# Reshaping an antibody against a DUF86 protein

The target is a DUF86 domain-containing protein from Cellulomonas, and the sequence shown may be only one domain of it. The site is a mostly helical surface with a few adjoining loop residues.

Target sequence: MTRTPVHHVEDALEHLGVVRSHLDHVPTQAGLALDAVCMRLSAAIESIGRLPGPMRDAVCSGKWDRARGLRNRLVHGYESVEPAEVLRALERELDPLERGLHDAATPS

The binder is an antibody Fv, numbered sequentially along each chain.

Starting design: VH: QVQLRESGPGLVKPSQTLSLTCTVSGDSITTFGRQWNWIRQRPGRGLEWIGYIAASGRTKYNPSLRSRIAISLETAKNQLSLRLSSVSAADTAIYYCARGVSFYSPDHYYDYFDFWGQGTLVTVSS VL: DIQMTQSPSSLSASVGDRVTITCRASHNVRSRLNWYQQKPGKAPKLLIYAASSLQSGVPSRFSGSGSRTDFTLTISSLQPEDFAAYYCQQTFYYPWTFGQGTRLEIK

In silico complex, binder last:
Amino acid sequence: MTRTPVHHVEDALEHLGVVRSHLDHVPTQAGLALDAVCMRLSAAIESIGRLPGPMRDAVCSGKWDRARGLRNRLVHGYESVEPAEVLRALERELDPLERGLHDAATPS
Amino acid sequence: QVQLRESGPGLVKPSQTLSLTCTVSGDSITTFGRQWNWIRQRPGRGLEWIGYIAASGRTKYNPSLRSRIAISLETAKNQLSLRLSSVSAADTAIYYCARGVSFYSPDHYYDYFDFWGQGTLVTVSS
Amino acid sequence: DIQMTQSPSSLSASVGDRVTITCRASHNVRSRLNWYQQKPGKAPKLLIYAASSLQSGVPSRFSGSGSRTDFTLTISSLQPEDFAAYYCQQTFYYPWTFGQGTRLEIK
Repeated sequence: MTRTPVHHVEDALEHLGVVRSHLDHVPTQAGLALDAVCMRLSAAIESIGRLPGPMRDAVCSGKWDRARGLRNRLVHGYESVEPAEVLRALERELDPLERGLHDAATPS
Repeated sequence: QVQLRESGPGLVKPSQTLSLTCTVSGDSITTFGRQWNWIRQRPGRGLEWIGYIAASGRTKYNPSLRSRIAISLETAKNQLSLRLSSVSAADTAIYYCARGVSFYSPDHYYDYFDFWGQGTLVTVSS
Repeated sequence: DIQMTQSPSSLSASVGDRVTITCRASHNVRSRLNWYQQKPGKAPKLLIYAASSLQSGVPSRFSGSGSRTDFTLTISSLQPEDFAAYYCQQTFYYPWTFGQGTRLEIK
């Protein structure tokens, strides 16, 4: 069974959309409950990981190993990851990831 | 009832900065679950989303305008603002502010503009 | 950017007619599709969100349907106050984009 790369891009964008909505509308300070954010971020990275290698690496700007490592730690329970680490990663990487996924879905 | 009202100069010269404010009544710009948007309607070009600012202060901008946009909140006055730098005749438009609602759950999120201001015309001309 | 194409660009219809306006997205936007009505000289007003959810206070003669790339706004029995422009908007990809509009004239 072959799944199209565009399907995986769309799933990743759906998950990141929920992440962004949460970040926009919930206080991001210490004590923020991050269950939904971590679940959706993990799911987004999983969907990105299903892309063909060159496409996946382009979406991640060459940082796929870091994204995979973070996803693996989130899957083992987000308590193994400091909330501040997740928020710093999102501050740096959410916009680039969304842009990379948009470019992958809309090649010229 | 929620109401939004844009204000600012109607005429701006080329290369200057367009500055607009949107005054919100019947709601607070610090209430979570909302995004405060700017949209413009250029002659013959239809509606164009400029960007938003959320209660958290986080912003998202249209990439075509990103280098020229700043959207901010002034919570003491319950206002949001738009600054658009280096304007040209192509920036002549009616500018609207709008309240965006972002509802989310583990499975879904939806964004839509449930209240709009009346709009203000900005003309960029020498 | 995701292109949103509305059809027709304009139409004339009589009171009581069923009117259908379509919106096609260049890419899958799931159900992140809104419809707005804009009367001359006024701001847009939300009619439909999430492809098919009717906004509070909007008459039940308005309905939306579709998903992915093809969407329809239907007015089941056109009223004189429905003279307006209609715009679709997708909110799945950034930047959020609108269709070019459909002008509805009442005969």

Every structure and outcome here comes from computational prediction, with nothing measured. Each mutant is built on, and compared with, the best design so far, called the template.

## 1. Heavy-chain 52 and 109

What happens on changing heavy-chain tyrosine 52 to histidine and tyrosine 109 to glutamine? The mutant comes out far behind in the prediction, with no reliable placement on the target. In the template, Tyr52 hydrogen-bonds to target Asp24, while Tyr109 lies against target Glu14, Gly17 and Val18. Smaller side chains may fail to cover these surfaces, though either substitution could be responsible.

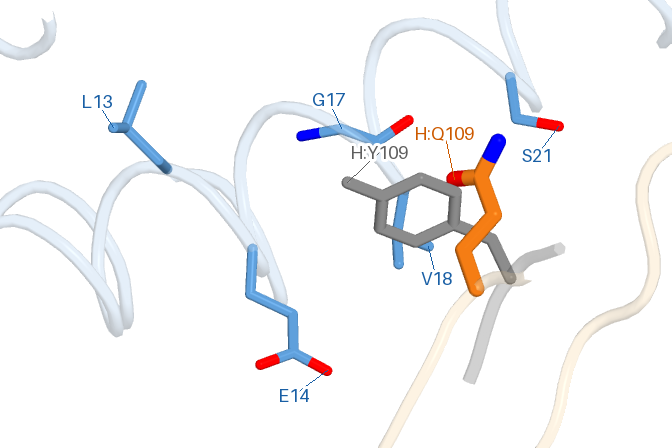
Heavy-chain tyrosine 109 to glutamine near target Glu14, Gly17 and Val18, with the old side chain gray, the new one orange and target residues blue. These views use one predicted model apiece and draw its polar contacts as dashes; only those that persist from model to model count as bonds in the text.

## 2. Heavy-chain 34 and 105

How does heavy-chain arginine 34 to glycine fare alongside serine 105 to tyrosine? The prediction puts it about level with the template. Arg34 only grazes target His25, whereas Gly34 hydrogen-bonds to it through the backbone. Position 105 makes no lasting contact either way. Heavy-chain Tyr104 and Asp107 gain hydrogen bonds to target Arg40, but heavy-chain Phe32 loses its contacts, so the effects may cancel.

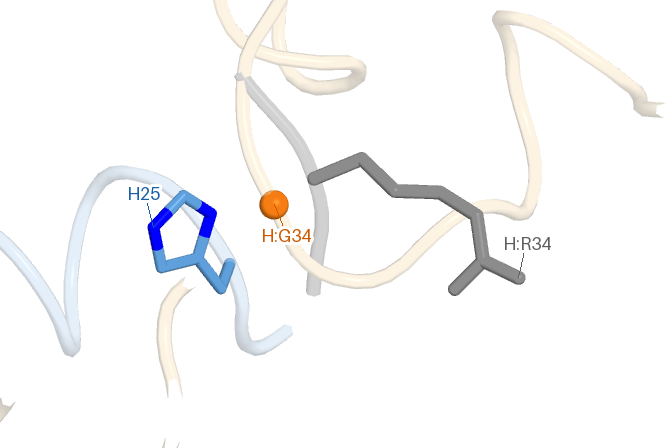
Heavy-chain arginine 34 to glycine beside target His25.

## 3. Heavy-chain 60

Does heavy-chain lysine 60 to arginine make a difference? The mutant draws roughly even. Lys60 forms salt bridges with target Asp95 and Glu98 while sitting near the like-charged target Arg20. Arginine keeps the positive charge and the Glu98 bridge, which apparently suffices.

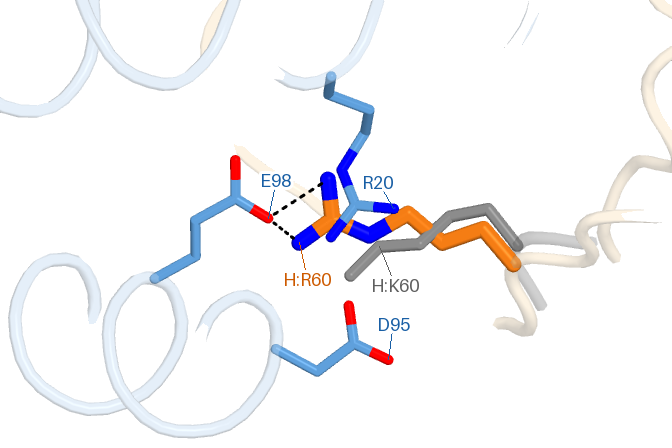
Heavy-chain lysine 60 to arginine among target Arg20, Asp95 and Glu98.

## 4. Heavy-chain 35 and 60

What about heavy-chain glutamine 35 to lysine with lysine 60 to glutamate? This pair falls far behind, and its docking is uncertain. Glu60 would put a negative charge beside target Asp95 and Glu98, a plausible source of repulsion. Lys35 could also disturb the spot where glutamine rests against target His25.

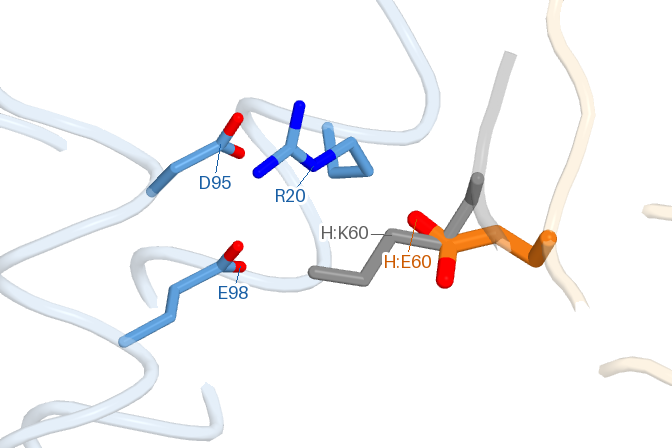
Heavy-chain lysine 60 to glutamate near target Arg20, Asp95 and Glu98.

## 5. Light-chain 32

Where does light-chain arginine 32 to tyrosine land? It lands far behind in the prediction, without a dependable binding position. Arg32, in CDR-L1, forms a salt bridge with target Glu14. Tyrosine can donate a hydrogen bond but has no positive charge, so this lone substitution suggests that the charge pairing matters.

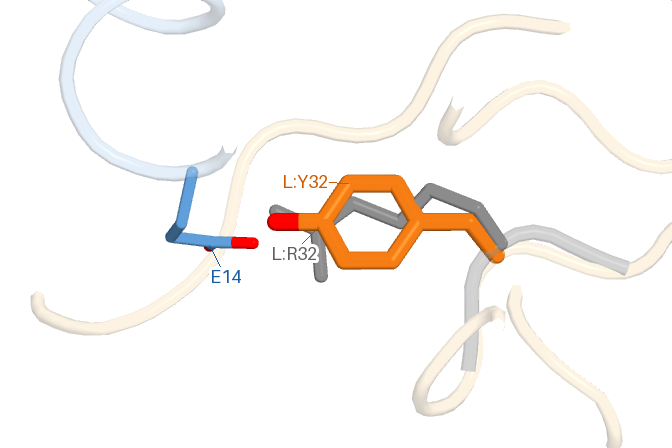
Light-chain arginine 32 to tyrosine, overlaid on the earlier design's pose beside target Glu14.

## 6. Heavy-chain 32 and 60

What follows from heavy-chain phenylalanine 32 to proline plus lysine 60 to tyrosine? The mutant trails by a wide margin and cannot be placed with confidence. Phe32 covers target His25, Val26 and Pro27, and proline would shrink that cover and constrain the loop. Tyr60 also gives up the charge facing target Asp95 and Glu98. Either could hurt.

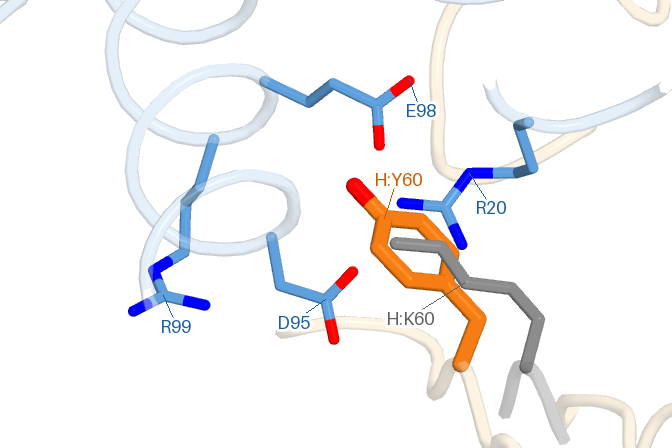
Heavy-chain lysine 60 to tyrosine near target Arg20, Asp95, Glu98 and Arg99.

## 7. Heavy-chain 58 and light-chain 32

How do heavy-chain arginine 58 to lysine and light-chain arginine 32 to methionine perform together? They come out far behind, with no convincing modelled complex. Lysine keeps the charge that pairs with target Asp24, though with less reach. Methionine cannot form the salt bridge to target Glu14, a likely cost, but the effects are not separated.

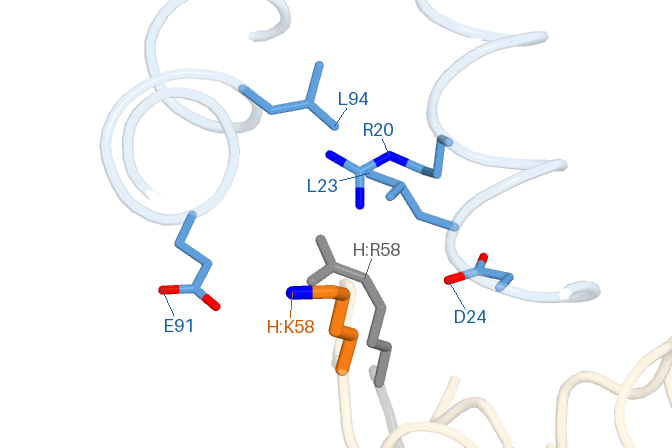
Heavy-chain arginine 58 to lysine near target Arg20, Leu23 and Asp24.

## 8. Heavy-chain 60 and 109

What if heavy-chain lysine 60 to arginine is joined by tyrosine 109 to phenylalanine? The prediction places the mutant behind. Arg60 behaves as it does alone, where it makes little difference, which points to position 109. Phe109 lies against target Val18 and Ser21 but loses Glu14 and Gly17. The tyrosine hydroxyl may help seat the ring on this partly polar helix.

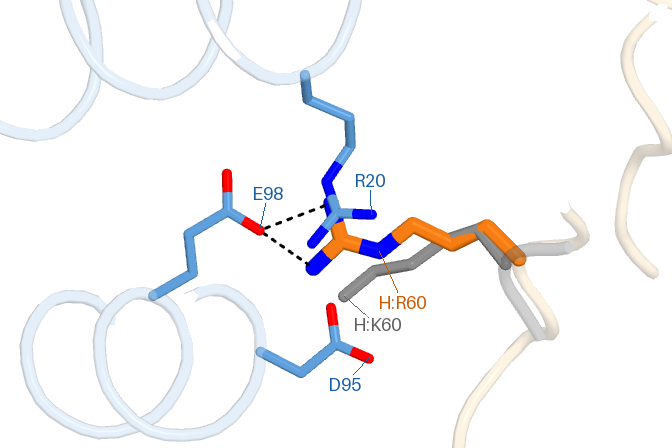
Heavy-chain lysine 60 to arginine beside target Arg20, Asp95 and Glu98.

## 9. Heavy-chain 103 and light-chain 28

What comes of heavy-chain phenylalanine 103 to tyrosine with light-chain asparagine 28 to arginine? The mutant comes out ahead and becomes the template. Asn28 simply rests against target Glu10, while Arg28 forms a salt bridge with it and hydrogen-bonds to target His7. Light-chain Arg30 also gains a bridge to Glu10. Extra positive charge plausibly suits this acidic patch. Position 103 has no persistent contact before or after, but an indirect contribution remains possible.

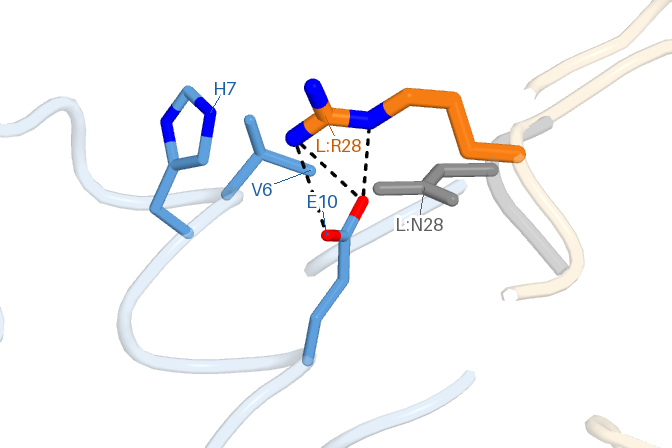
Light-chain asparagine 28 to arginine near target Val6, His7 and Glu10.

## 10. Heavy-chain 58 and light-chain 30

How does the prediction treat heavy-chain arginine 58 to serine with light-chain arginine 30 to histidine? The mutant drops far behind, its position unresolved. Arg58 pairs with target Asp24, and Arg30 with target Glu10, Asp11 and Glu14. Short serine and mostly neutral histidine are unlikely to replace those salt bridges, though their shares of the loss are unknown.

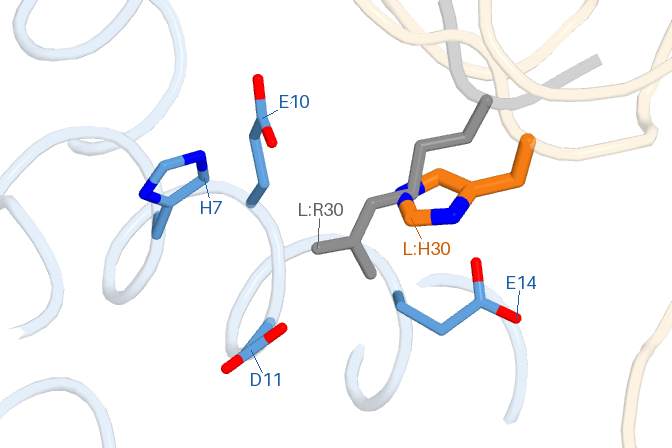
Light-chain arginine 30 to histidine near target Glu10, Asp11 and Glu14.

## 11. Heavy-chain 56 and light-chain 32

Where do heavy-chain serine 56 to alanine and light-chain arginine 32 to tyrosine leave the design? It finishes far behind, with no trustworthy docking. Alanine lacks the hydroxyl with which Ser56 can hydrogen-bond to the backbone of target Asp24. Tyr32 again removes the charge facing target Glu14, which may be enough to explain the result.

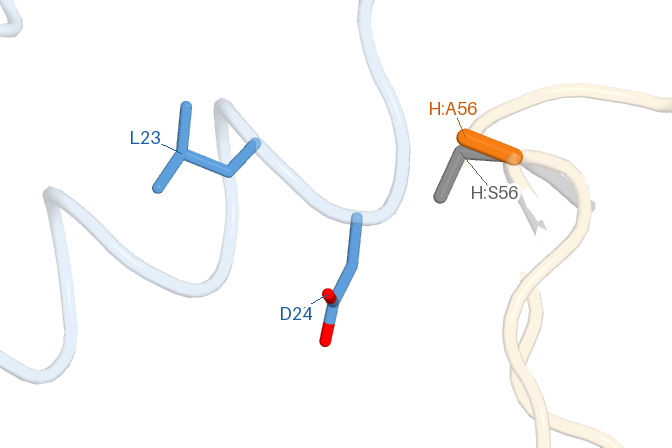
Heavy-chain serine 56 to alanine, overlaid on the earlier design's pose near target Leu23 and Asp24.

## 12. Heavy-chain 32 and 102

What results from heavy-chain phenylalanine 32 to arginine with serine 102 to asparagine? This mutant moves ahead in the prediction, and both substitutions carry forward. Ser102 only brushes target Ser21 and His25, whereas the longer Asn102 hydrogen-bonds to both. Arg32 stays against target His25 and Pro27 but leaves Val26, and heavy-chain Tyr52 loses target Asp24. The new hydrogen bonds may outweigh these losses, though neither substitution is tested alone.

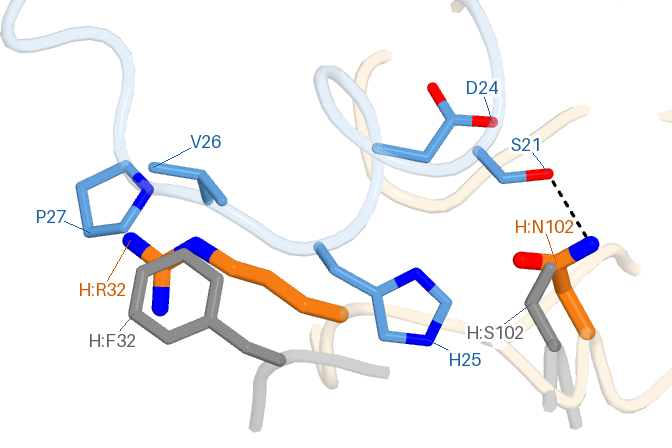
Heavy-chain phenylalanine 32 to arginine and serine 102 to asparagine near target Ser21, His25, Val26 and Pro27.

## 13. Light-chain 95

What does light-chain proline 95 to phenylalanine do? It comes out ahead, giving a new template. Pro95, in CDR-L3, has no stable target contact, but the phenyl ring lies against target Arg99 and His102, whose flat side chains suit aromatic partners. Neighbouring light-chain Tyr94 gains a hydrogen bond to target Asp95. Heavy-chain Lys60 loses its salt bridges, so these appear dispensable in this arrangement.

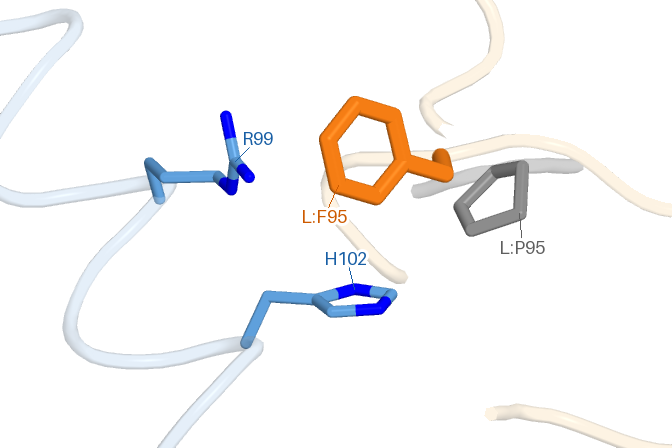
Light-chain proline 95 to phenylalanine beside target Arg99 and His102.

## 14. Heavy-chain 104 and light-chain 32

How does heavy-chain tyrosine 104 to serine fare with light-chain arginine 32 to tyrosine? The mutant slips behind in the prediction. Tyr104 spans target Ser21, His22 and His25, while serine offers just a hydrogen bond to Ser21. Tyr32 hydrogen-bonds to target Glu14 and rests against it, but the salt bridge is gone. Both losses may contribute.

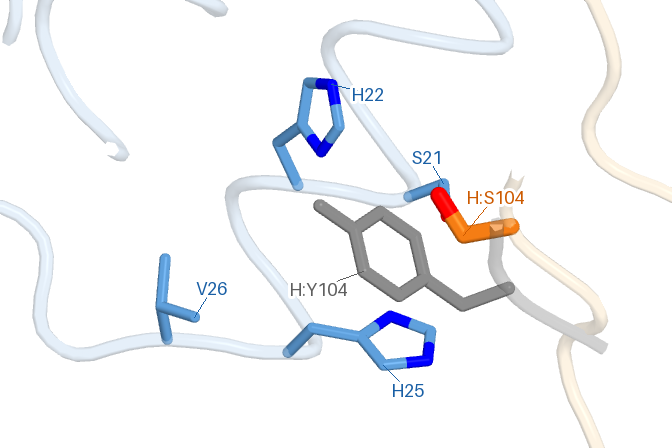
Heavy-chain tyrosine 104 to serine near target Ser21, His22 and His25.

## The resulting design

Mutant 13 is the best overall, far ahead of the start and with a confidently predicted interface. It carries heavy-chain Arg32, Asn102 and Tyr103, and light-chain Arg28 and Phe95.

Final design: VH: QVQLRESGPGLVKPSQTLSLTCTVSGDSITTRGRQWNWIRQRPGRGLEWIGYIAASGRTKYNPSLRSRIAISLETAKNQLSLRLSSVSAADTAIYYCARGVNYYSPDHYYDYFDFWGQGTLVTVSS VL: DIQMTQSPSSLSASVGDRVTITCRASHRVRSRLNWYQQKPGKAPKLLIYAASSLQSGVPSRFSGSGSRTDFTLTISSLQPEDFAAYYCQQTFYYFWTFGQGTRLEIK

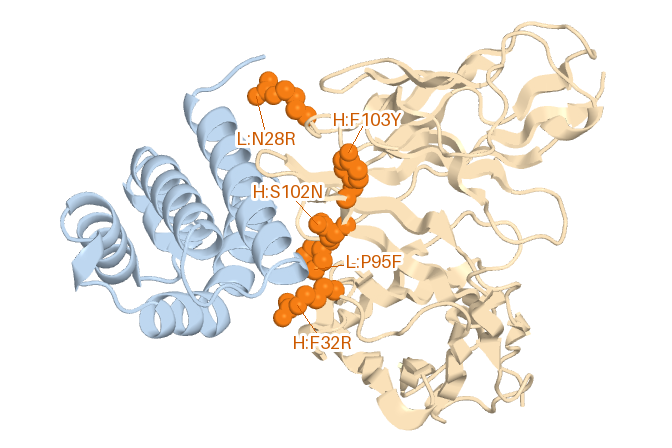
The whole final complex, with the target pale blue, the binder pale orange and side chains that differ from the start as orange spheres.

## What this target wants

The predictions favor positive charge against target Glu10, Asp11 and Glu14, supplied by arginines at light-chain 28, 30 and 32. Heavy-chain Arg58 likewise pairs with target Asp24, although it is never varied alone.

From target Gly17 to His25, they favor tyrosines at heavy-chain 104 and 109, with the hydrogen-bonding Asn102 and Arg32 of that chain nearby. Around target Arg99 and His102, they favor aromatic rings: light-chain Tyr93, Tyr94 and Phe95.

The clearest thing to avoid is a neutral residue at light-chain 32, since every such mutant falls behind. Shrinking the heavy-chain tyrosines at 104 and 109, dropping the hydroxyl at 109, or making heavy-chain 60 acidic also looks unfavorable, though that evidence comes from paired substitutions.